# Designing a minibinder for a VapC family toxin

The target is a type II toxin-antitoxin system VapC family toxin from Actinomycetota.

Target sequence: MRLLVDTQVLIWEVLDPARLSPAASAAIDREIEDQEPLGVSAFSLVEIAYAVEKASNPMTSLDRDRILLLLRDAEAPFEVLPVDMAVAAQVGRVPRSANADPGDRIIVATVEVHGLGLISADRKIPGMTKQEVIW

Starting binder: MESPEEKLRRLLERFIARKREKRGGDPSLTVDTFTFGDWFSFGRLARRLAKRNGLSPEELARLLERVARLFR

A model of the two together, with the target as the first chain:
Amino acid sequence: MRLLVDTQVLIWEVLDPARLSPAASAAIDREIEDQEPLGVSAFSLVEIAYAVEKASNPMTSLDRDRILLLLRDAEAPFEVLPVDMAVAAQVGRVPRSANADPGDRIIVATVEVHGLGLISADRKIPGMTKQEVIW
Amino acid sequence: MESPEEKLRRLLERFIARKREKRGGDPSLTVDTFTFGDWFSFGRLARRLAKRNGLSPEELARLLERVARLFR
């Protein structure tokens, strides 16, 4: 495992991959070709659950169920990583940039603990970590 | 020059071979054993190959039907 995808990249990869940048798309292709799983934080599943509950969000329960079906499939290119004690302890060491979403800090803590690069379109994340951020 | 169909055949052959390797060389693994996750993973690679070779989605689907039969 070399790369983690954030929640928005996971959603786009499964539901609308045309939204991925050329660099993000090429990175995902490379991981799949090399048989390297893409990491996904268990917290991304929580974020998807909340997104489906919000009336303003176009994501449906069917969209969520499709993502969950893939994350449960051992042959799909994803591996879910827990928010364990190591990750939780690391969150406090992640700098709060101008918009400190707890979800962003959890994702960054996860890539730092596991030594991963991150695929993310969020322009605030590169300032929060020394890990490679691809977009 | 290798045809798009032969490129797709080699891509699927390599995908199956790598998957078998992860399972200790399990010979029972064929396209008939593919889960939704397998087709999701391979489909991404196949669509990239199709784009590089100027194939329409319909052309890719027809080629994949022929190629997949070789690995049943």

Every structure and binding outcome here is a computer prediction, not an experimental measurement.

## The binder's two helices

Q: Binder Phe15 grazes target Gln35, and binder Arg48 forms a salt bridge with target Asp29. Is binding better after F15L and R48M, or not?

A: Not better; predicted binding is unchanged, so the starting design remains the current lead. Leu15 makes no steady contact, and Met48 still packs against Asp29. Salt bridges shift elsewhere, with a new one from binder Arg52 to target Glu33 perhaps compensating.

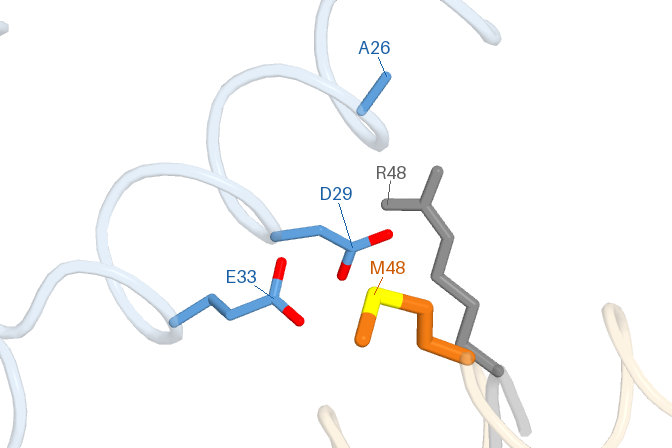
R48M near target Ala26, Asp29 and Glu33, with the old side chain gray, the new one orange and target residues blue. These views use one predicted model apiece and draw its polar contacts as dashes; the text goes by what most predictions agree on, which may be fewer bonds.

Q: Binder Phe36 rests on target Leu69 and Leu70. Binder Arg44 pairs with target Glu13 and Asp29, hydrogen-bonds to Ser25 and packs against Ile28. Is binding preserved, improved or reduced following F36A and R44F?

A: Sharply reduced, by prediction. The mutant cannot be placed reliably on the target. Losing either the hydrophobic contact or the polar network could be responsible.

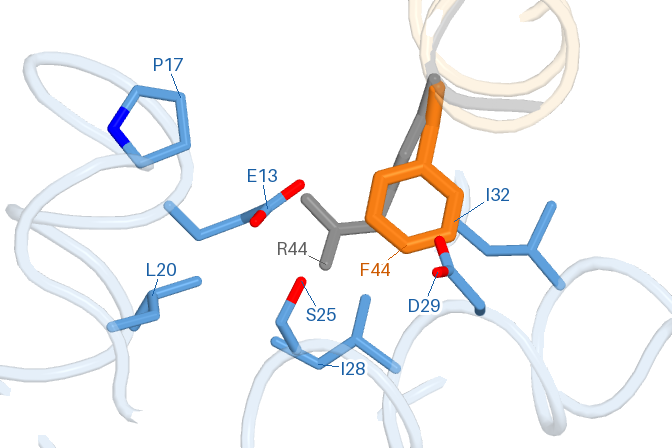
R44F overlaid on the earlier pose, near target Glu13, Ser25, Ile28 and Asp29.

Q: Binder Lys19 makes a salt bridge with target Glu75. Does K19R raise, lower or preserve binding?

A: It is predicted to preserve it, and the current lead stays. Arg19 keeps the bridge and adds a hydrogen bond to Glu75's backbone, but either positive side chain seems sufficient.

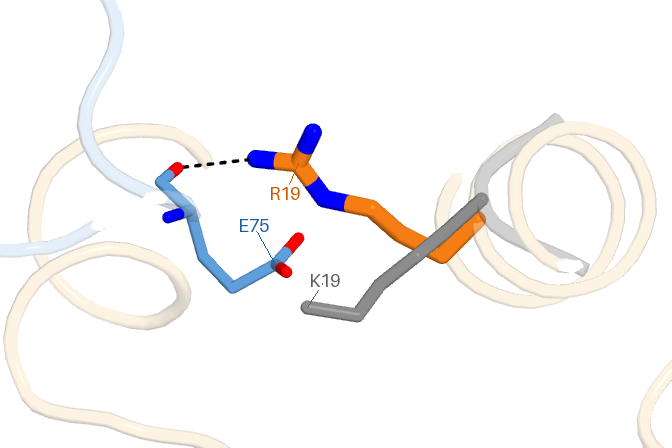
K19R beside target Glu75.

Q: Binder Thr35 hydrogen-bonds to target Asp73 and touches Glu75, while binder Leu45 packs against target Ile32 and Glu33. Is the T35K, L45M mutant worth synthesizing for tighter binding?

A: No, it is expected to bind worse. Lys35 touches only Glu75, and Met45 only Ile32. Threonine's short hydroxyl side chain may suit Asp73 better, though either swap could carry the cost.

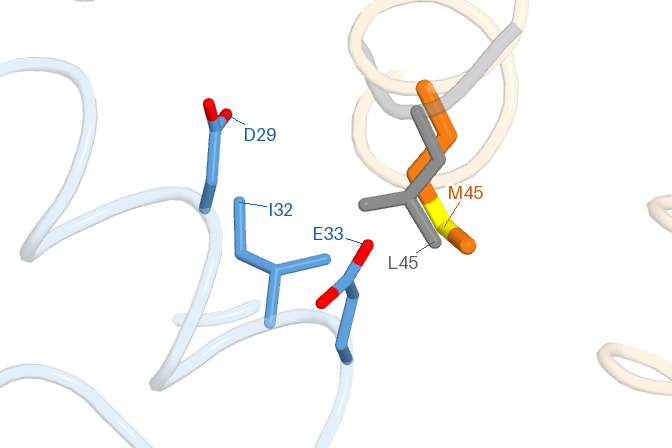
L45M near target Asp29, Ile32 and Glu33.

Q: Binder Phe40 sits against target Glu13, Val14, Leu70, Pro77 and Phe78, near binder Arg44's network with target Glu13, Ser25 and Asp29. Are F40L and R44H positive, negative or null for affinity?

A: Strongly negative in the model, with no dependable pose. Leucine lacks a flat ring, and histidine lacks arginine's reach and steady charge, so both are plausible causes.

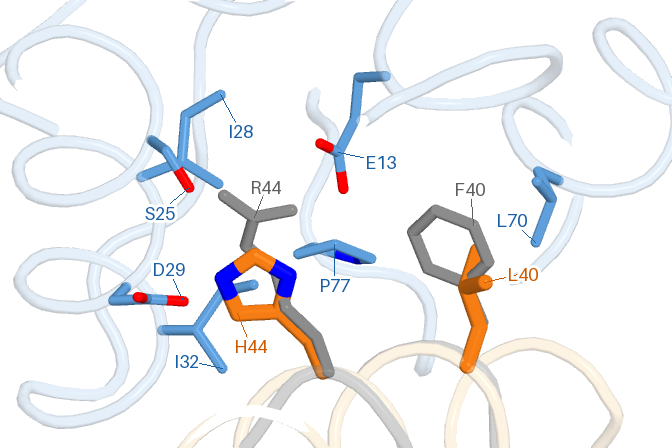
F40L and R44H overlaid on the earlier pose, near target Glu13, Asp29, Leu70 and Pro77.

Q: Binder Phe15 brushes target Gln35, and binder Asp38 lies against the similarly charged target Glu75. With F15W and D38R, does the mutant bind more tightly than the current lead?

A: No; predicted binding is far weaker, and the pose is uncertain. Arginine looks like a natural partner for Glu75, so the contacts do not explain this. Bulky Trp15 might disturb the binder itself.

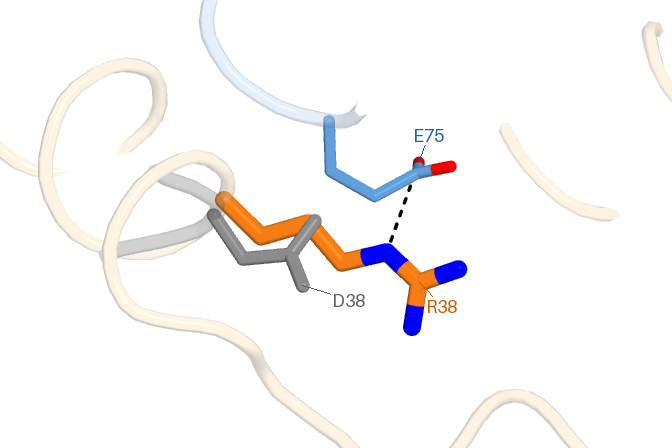
D38R beside target Glu75.

## Around target Glu13, Leu70 and Glu75

Q: Binder Arg18 skims target Glu33, Asp34 and Gln35, and binder Phe40 covers the patch around target Glu13, Leu70 and Pro77. Is binding better after R18K and F40H, or not?

A: Better, the prediction says, and this mutant becomes the current lead. Lys18 hydrogen-bonds to Glu33's backbone and packs against Gln35. His40 gives up target Val14 and Phe78 but hydrogen-bonds to Glu13, so a polar ring may suit this partly charged patch. Either swap could be behind the gain.

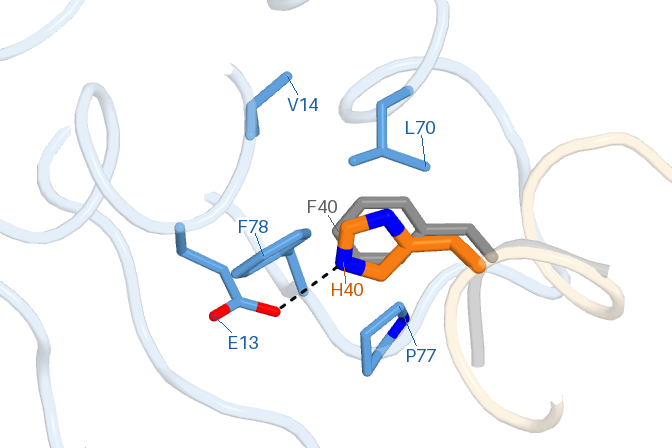
F40H among target Glu13, Val14, Leu70, Pro77 and Phe78.

Q: Binder Lys19 still pairs with target Glu75. Is binding preserved, improved or reduced following K19R in this new setting?

A: Preserved in the model, and the swap is not kept. Arg19 makes the same salt bridge, while binder Lys22 loses a hydrogen bond to target Gln35's backbone at no evident cost.

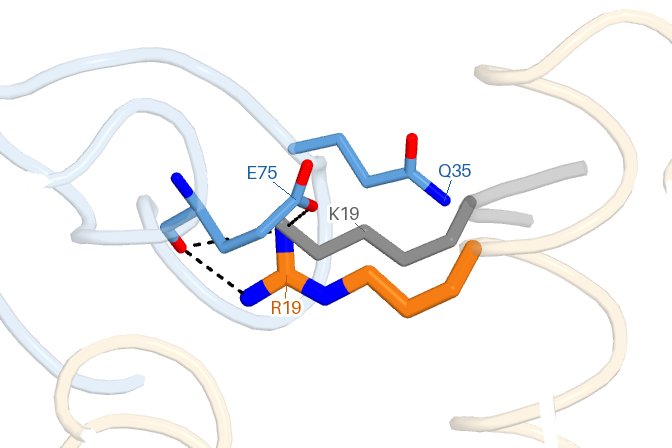
K19R near target Gln35 and Glu75.

Q: Binder Arg44 links target Glu13, Ser25 and Asp29, and binder Arg48 now pairs with target Asp29 and Glu33. Do R44K and R48D raise, lower or preserve binding?

A: They lower predicted binding. Lys44 keeps the salt bridges but loses the bond to Ser25's backbone. Asp48 puts a negative charge beside Asp29, and that repulsion probably contributes.

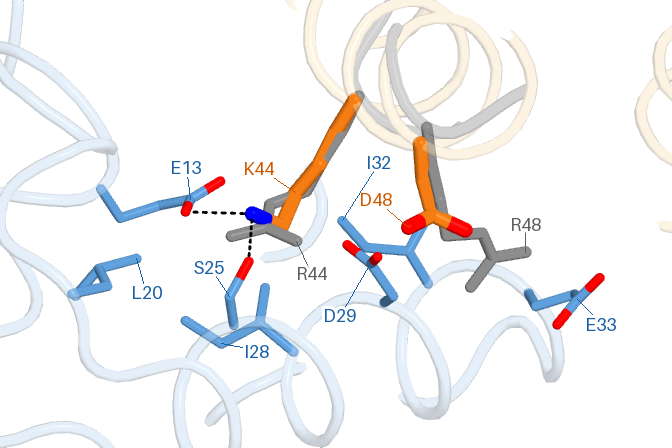
R44K and R48D near target Glu13, Ser25, Asp29 and Glu33.

Q: Binder Phe36 now only grazes target Leu69, Leu70 and Asp73. Binder His40 bonds to target Glu13 and packs against Leu70 and Pro77. Is the F36L, H40K mutant worth making?

A: No, it is expected to bind far worse. The binder adopts a different pose, with Leu36 lacking steady contact and Lys40 against target Glu75. Flexible lysine may be a poor substitute for a ring, though it is not tested alone.

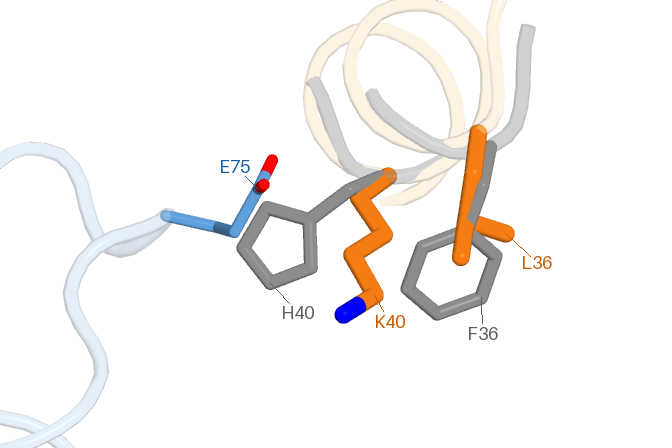
H40K and F36L with target Glu75, the old binder overlaid on the new pose.

Q: Binder His40 bonds to target Glu13, and binder Arg48 pairs with target Asp29 and Glu33. How do H40F and R48K rate for affinity?

A: Null, by prediction, so the current lead stands. Phe40 regains target Val14 and Phe78, while Lys48 pairs only with Asp29. Broader packing may offset the lost polar contacts, which suggests that either ring is workable.

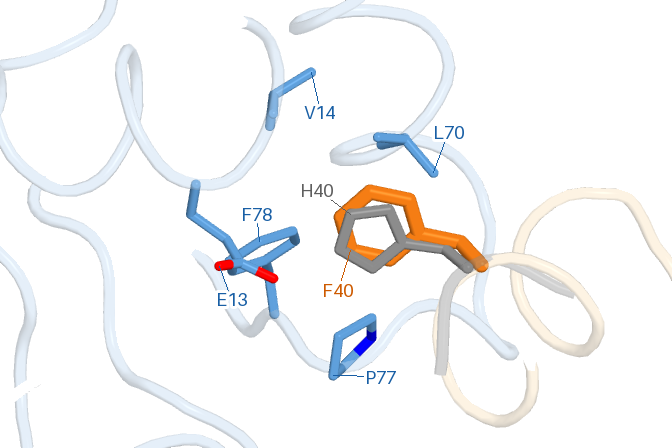
H40F among target Glu13, Val14, Leu70, Pro77 and Phe78.

Q: Binder Phe36 makes only glancing contact with target Leu69, Leu70 and Asp73. Does the F36I mutant bind more tightly than the current lead?

A: Yes, it is predicted to, and it takes over as the current lead. Ile36 packs against all of those residues. Its compact, branched shape probably fits the leucine surface better than a large ring does.

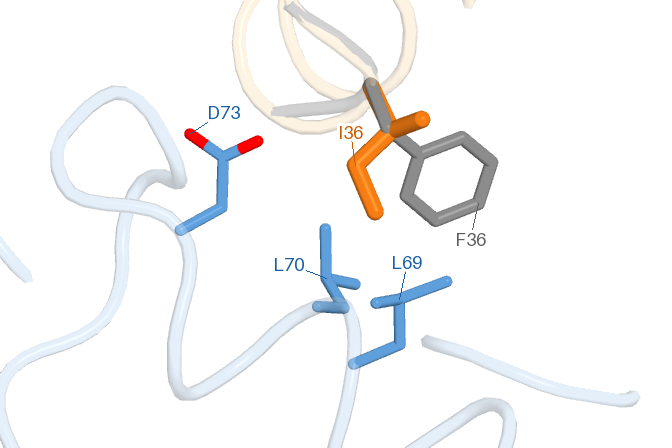
F36I against target Leu69, Leu70 and Asp73.

## The target's acidic residues and their neighbors

Q: Binder Arg44 holds target Glu13 and Asp29 by salt bridges and Ser25 by hydrogen bonds. Is binding better after R44E, or not?

A: Not. Modelled binding is far worse. Glu44 loses that network and touches only target Ile32, and binder Ile36 comes away from target Leu70. The acidic site very likely repels a negative side chain.

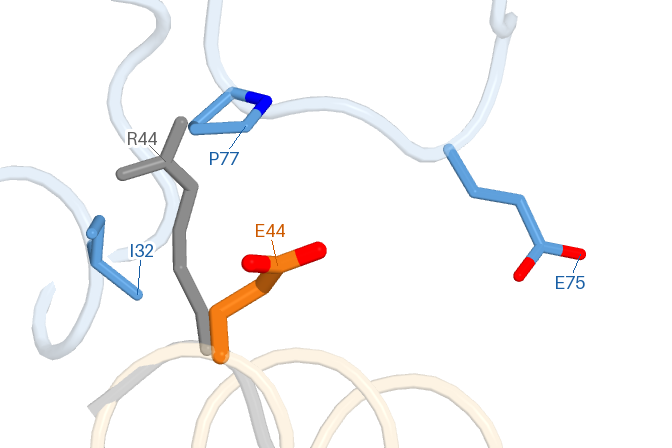
R44E with target Ile32, Glu75 and Pro77, the old binder overlaid on the new pose.

Q: Binder Lys19 pairs with target Glu75, and binder Arg48 with target Asp29 and Glu33. Is binding preserved, improved or reduced following K19E and R48F?

A: Greatly reduced in the prediction. The pose changes, leaving Glu19 without a steady partner and Phe48 on the hydrophobic patch around target Leu70, Pro77 and Phe78. Losing salt bridges on both helices may let the binder slip.

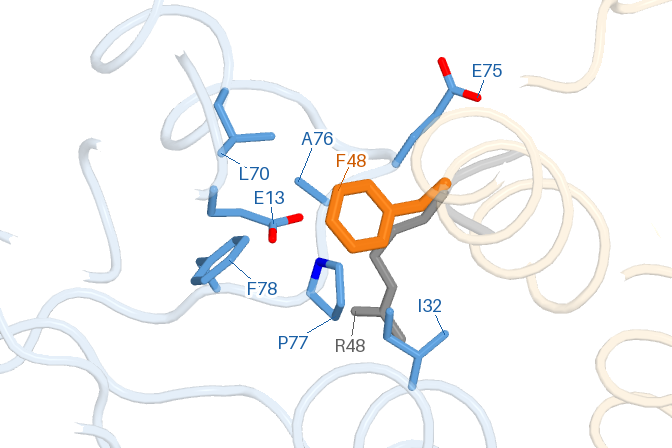
R48F near target Ile32, Leu70, Pro77 and Phe78, the old binder overlaid on the new pose.

Q: Binder His40 bonds to target Glu13 and rests on Leu70 and Pro77. Does H40I raise, lower or preserve binding?

A: It lowers computed binding steeply. Ile40 reaches only Leu70, and binder Ile36 loses its packing on target Leu69 and Leu70. Ring shape seems to matter more here than hydrophobicity alone.

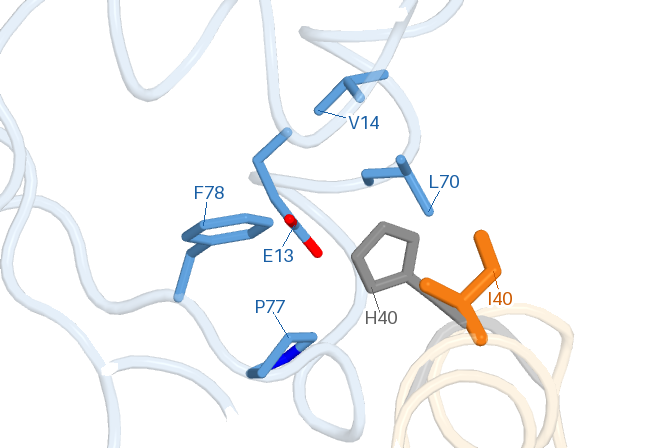
H40I near target Glu13, Val14, Leu70, Pro77 and Phe78.

Q: Binder Lys19 pairs with target Glu75, and binder Asp38 lies against that same residue. Is the K19R, D38E mutant worth synthesizing?

A: Yes, it is expected to bind more tightly and becomes the current lead. Arg19 keeps the bridge and hydrogen-bonds to target Gln35, while binder Arg23 gains packing on Glu75. Glu38 still sits beside a like charge. K19R alone made no difference earlier, so the longer acid or the combination may be responsible.

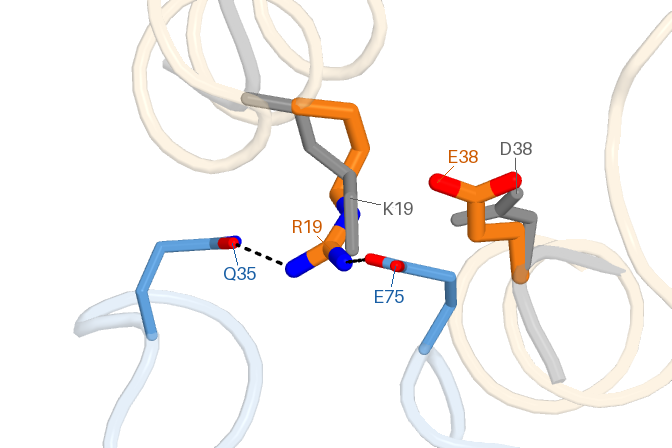
K19R and D38E near target Gln35 and Glu75.

Q: Binder Asp32, in a loop, has no steady target contact, and binder Arg48 pairs with target Asp29 and Glu33. Are D32S and R48K positive, negative or null for affinity?

A: Negative, the model indicates, and neither is kept. Ser32 also stays clear of the target. Lys48 bridges only to Glu33, and binder Arg44 and Leu45 lose packing on Asp29. That may be the cost, but R48K was tolerated alongside H40F, so an effect of Ser32 on the loop is also possible.

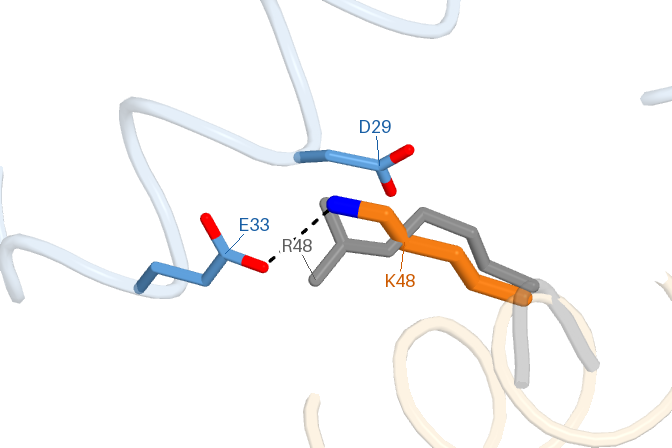
R48K near target Asp29 and Glu33.

## What this target wants

The best design carries R18K, K19R, F36I, D38E and F40H. It is predicted to bind far better than the starting design, with a confidently modelled interface.

Final binder: MESPEEKLRRLLERFIAKRREKRGGDPSLTVDTFTIGEWHSFGRLARRLAKRNGLSPEELARLLERVARLFR

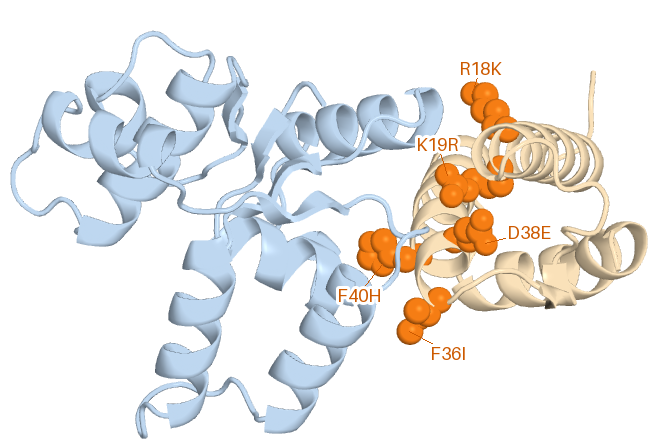
The final complex, with the target pale blue, the binder pale orange and the changed side chains as orange spheres.

The predictions favor positive charges around a small hydrophobic center. On the binder's second helix, they favor Arg44 for target Glu13, Ser25 and Asp29, Ile36 for target Leu69 and Leu70, and a ring at position 40, histidine or phenylalanine, over target Glu13, Leu70 and Pro77. Binder Leu45 covers target Ile32. Binder Arg48 reaches target Asp29 and Glu33, although some mutants tolerate methionine or lysine there.

At the other edge, the favored design holds target Asp73 with binder Thr35 and the Gly37 backbone. It meets target Glu75 with binder Arg19, Arg23 and, despite its charge, Glu38, while binder Lys18 bonds to target Glu33's backbone.

The predictions argue most clearly against an acid at binder position 44 or isoleucine at 40. Acids at 19 or 48, other replacements for Arg44, and arginine at 38 also appear in poorer mutants, though only together with another swap.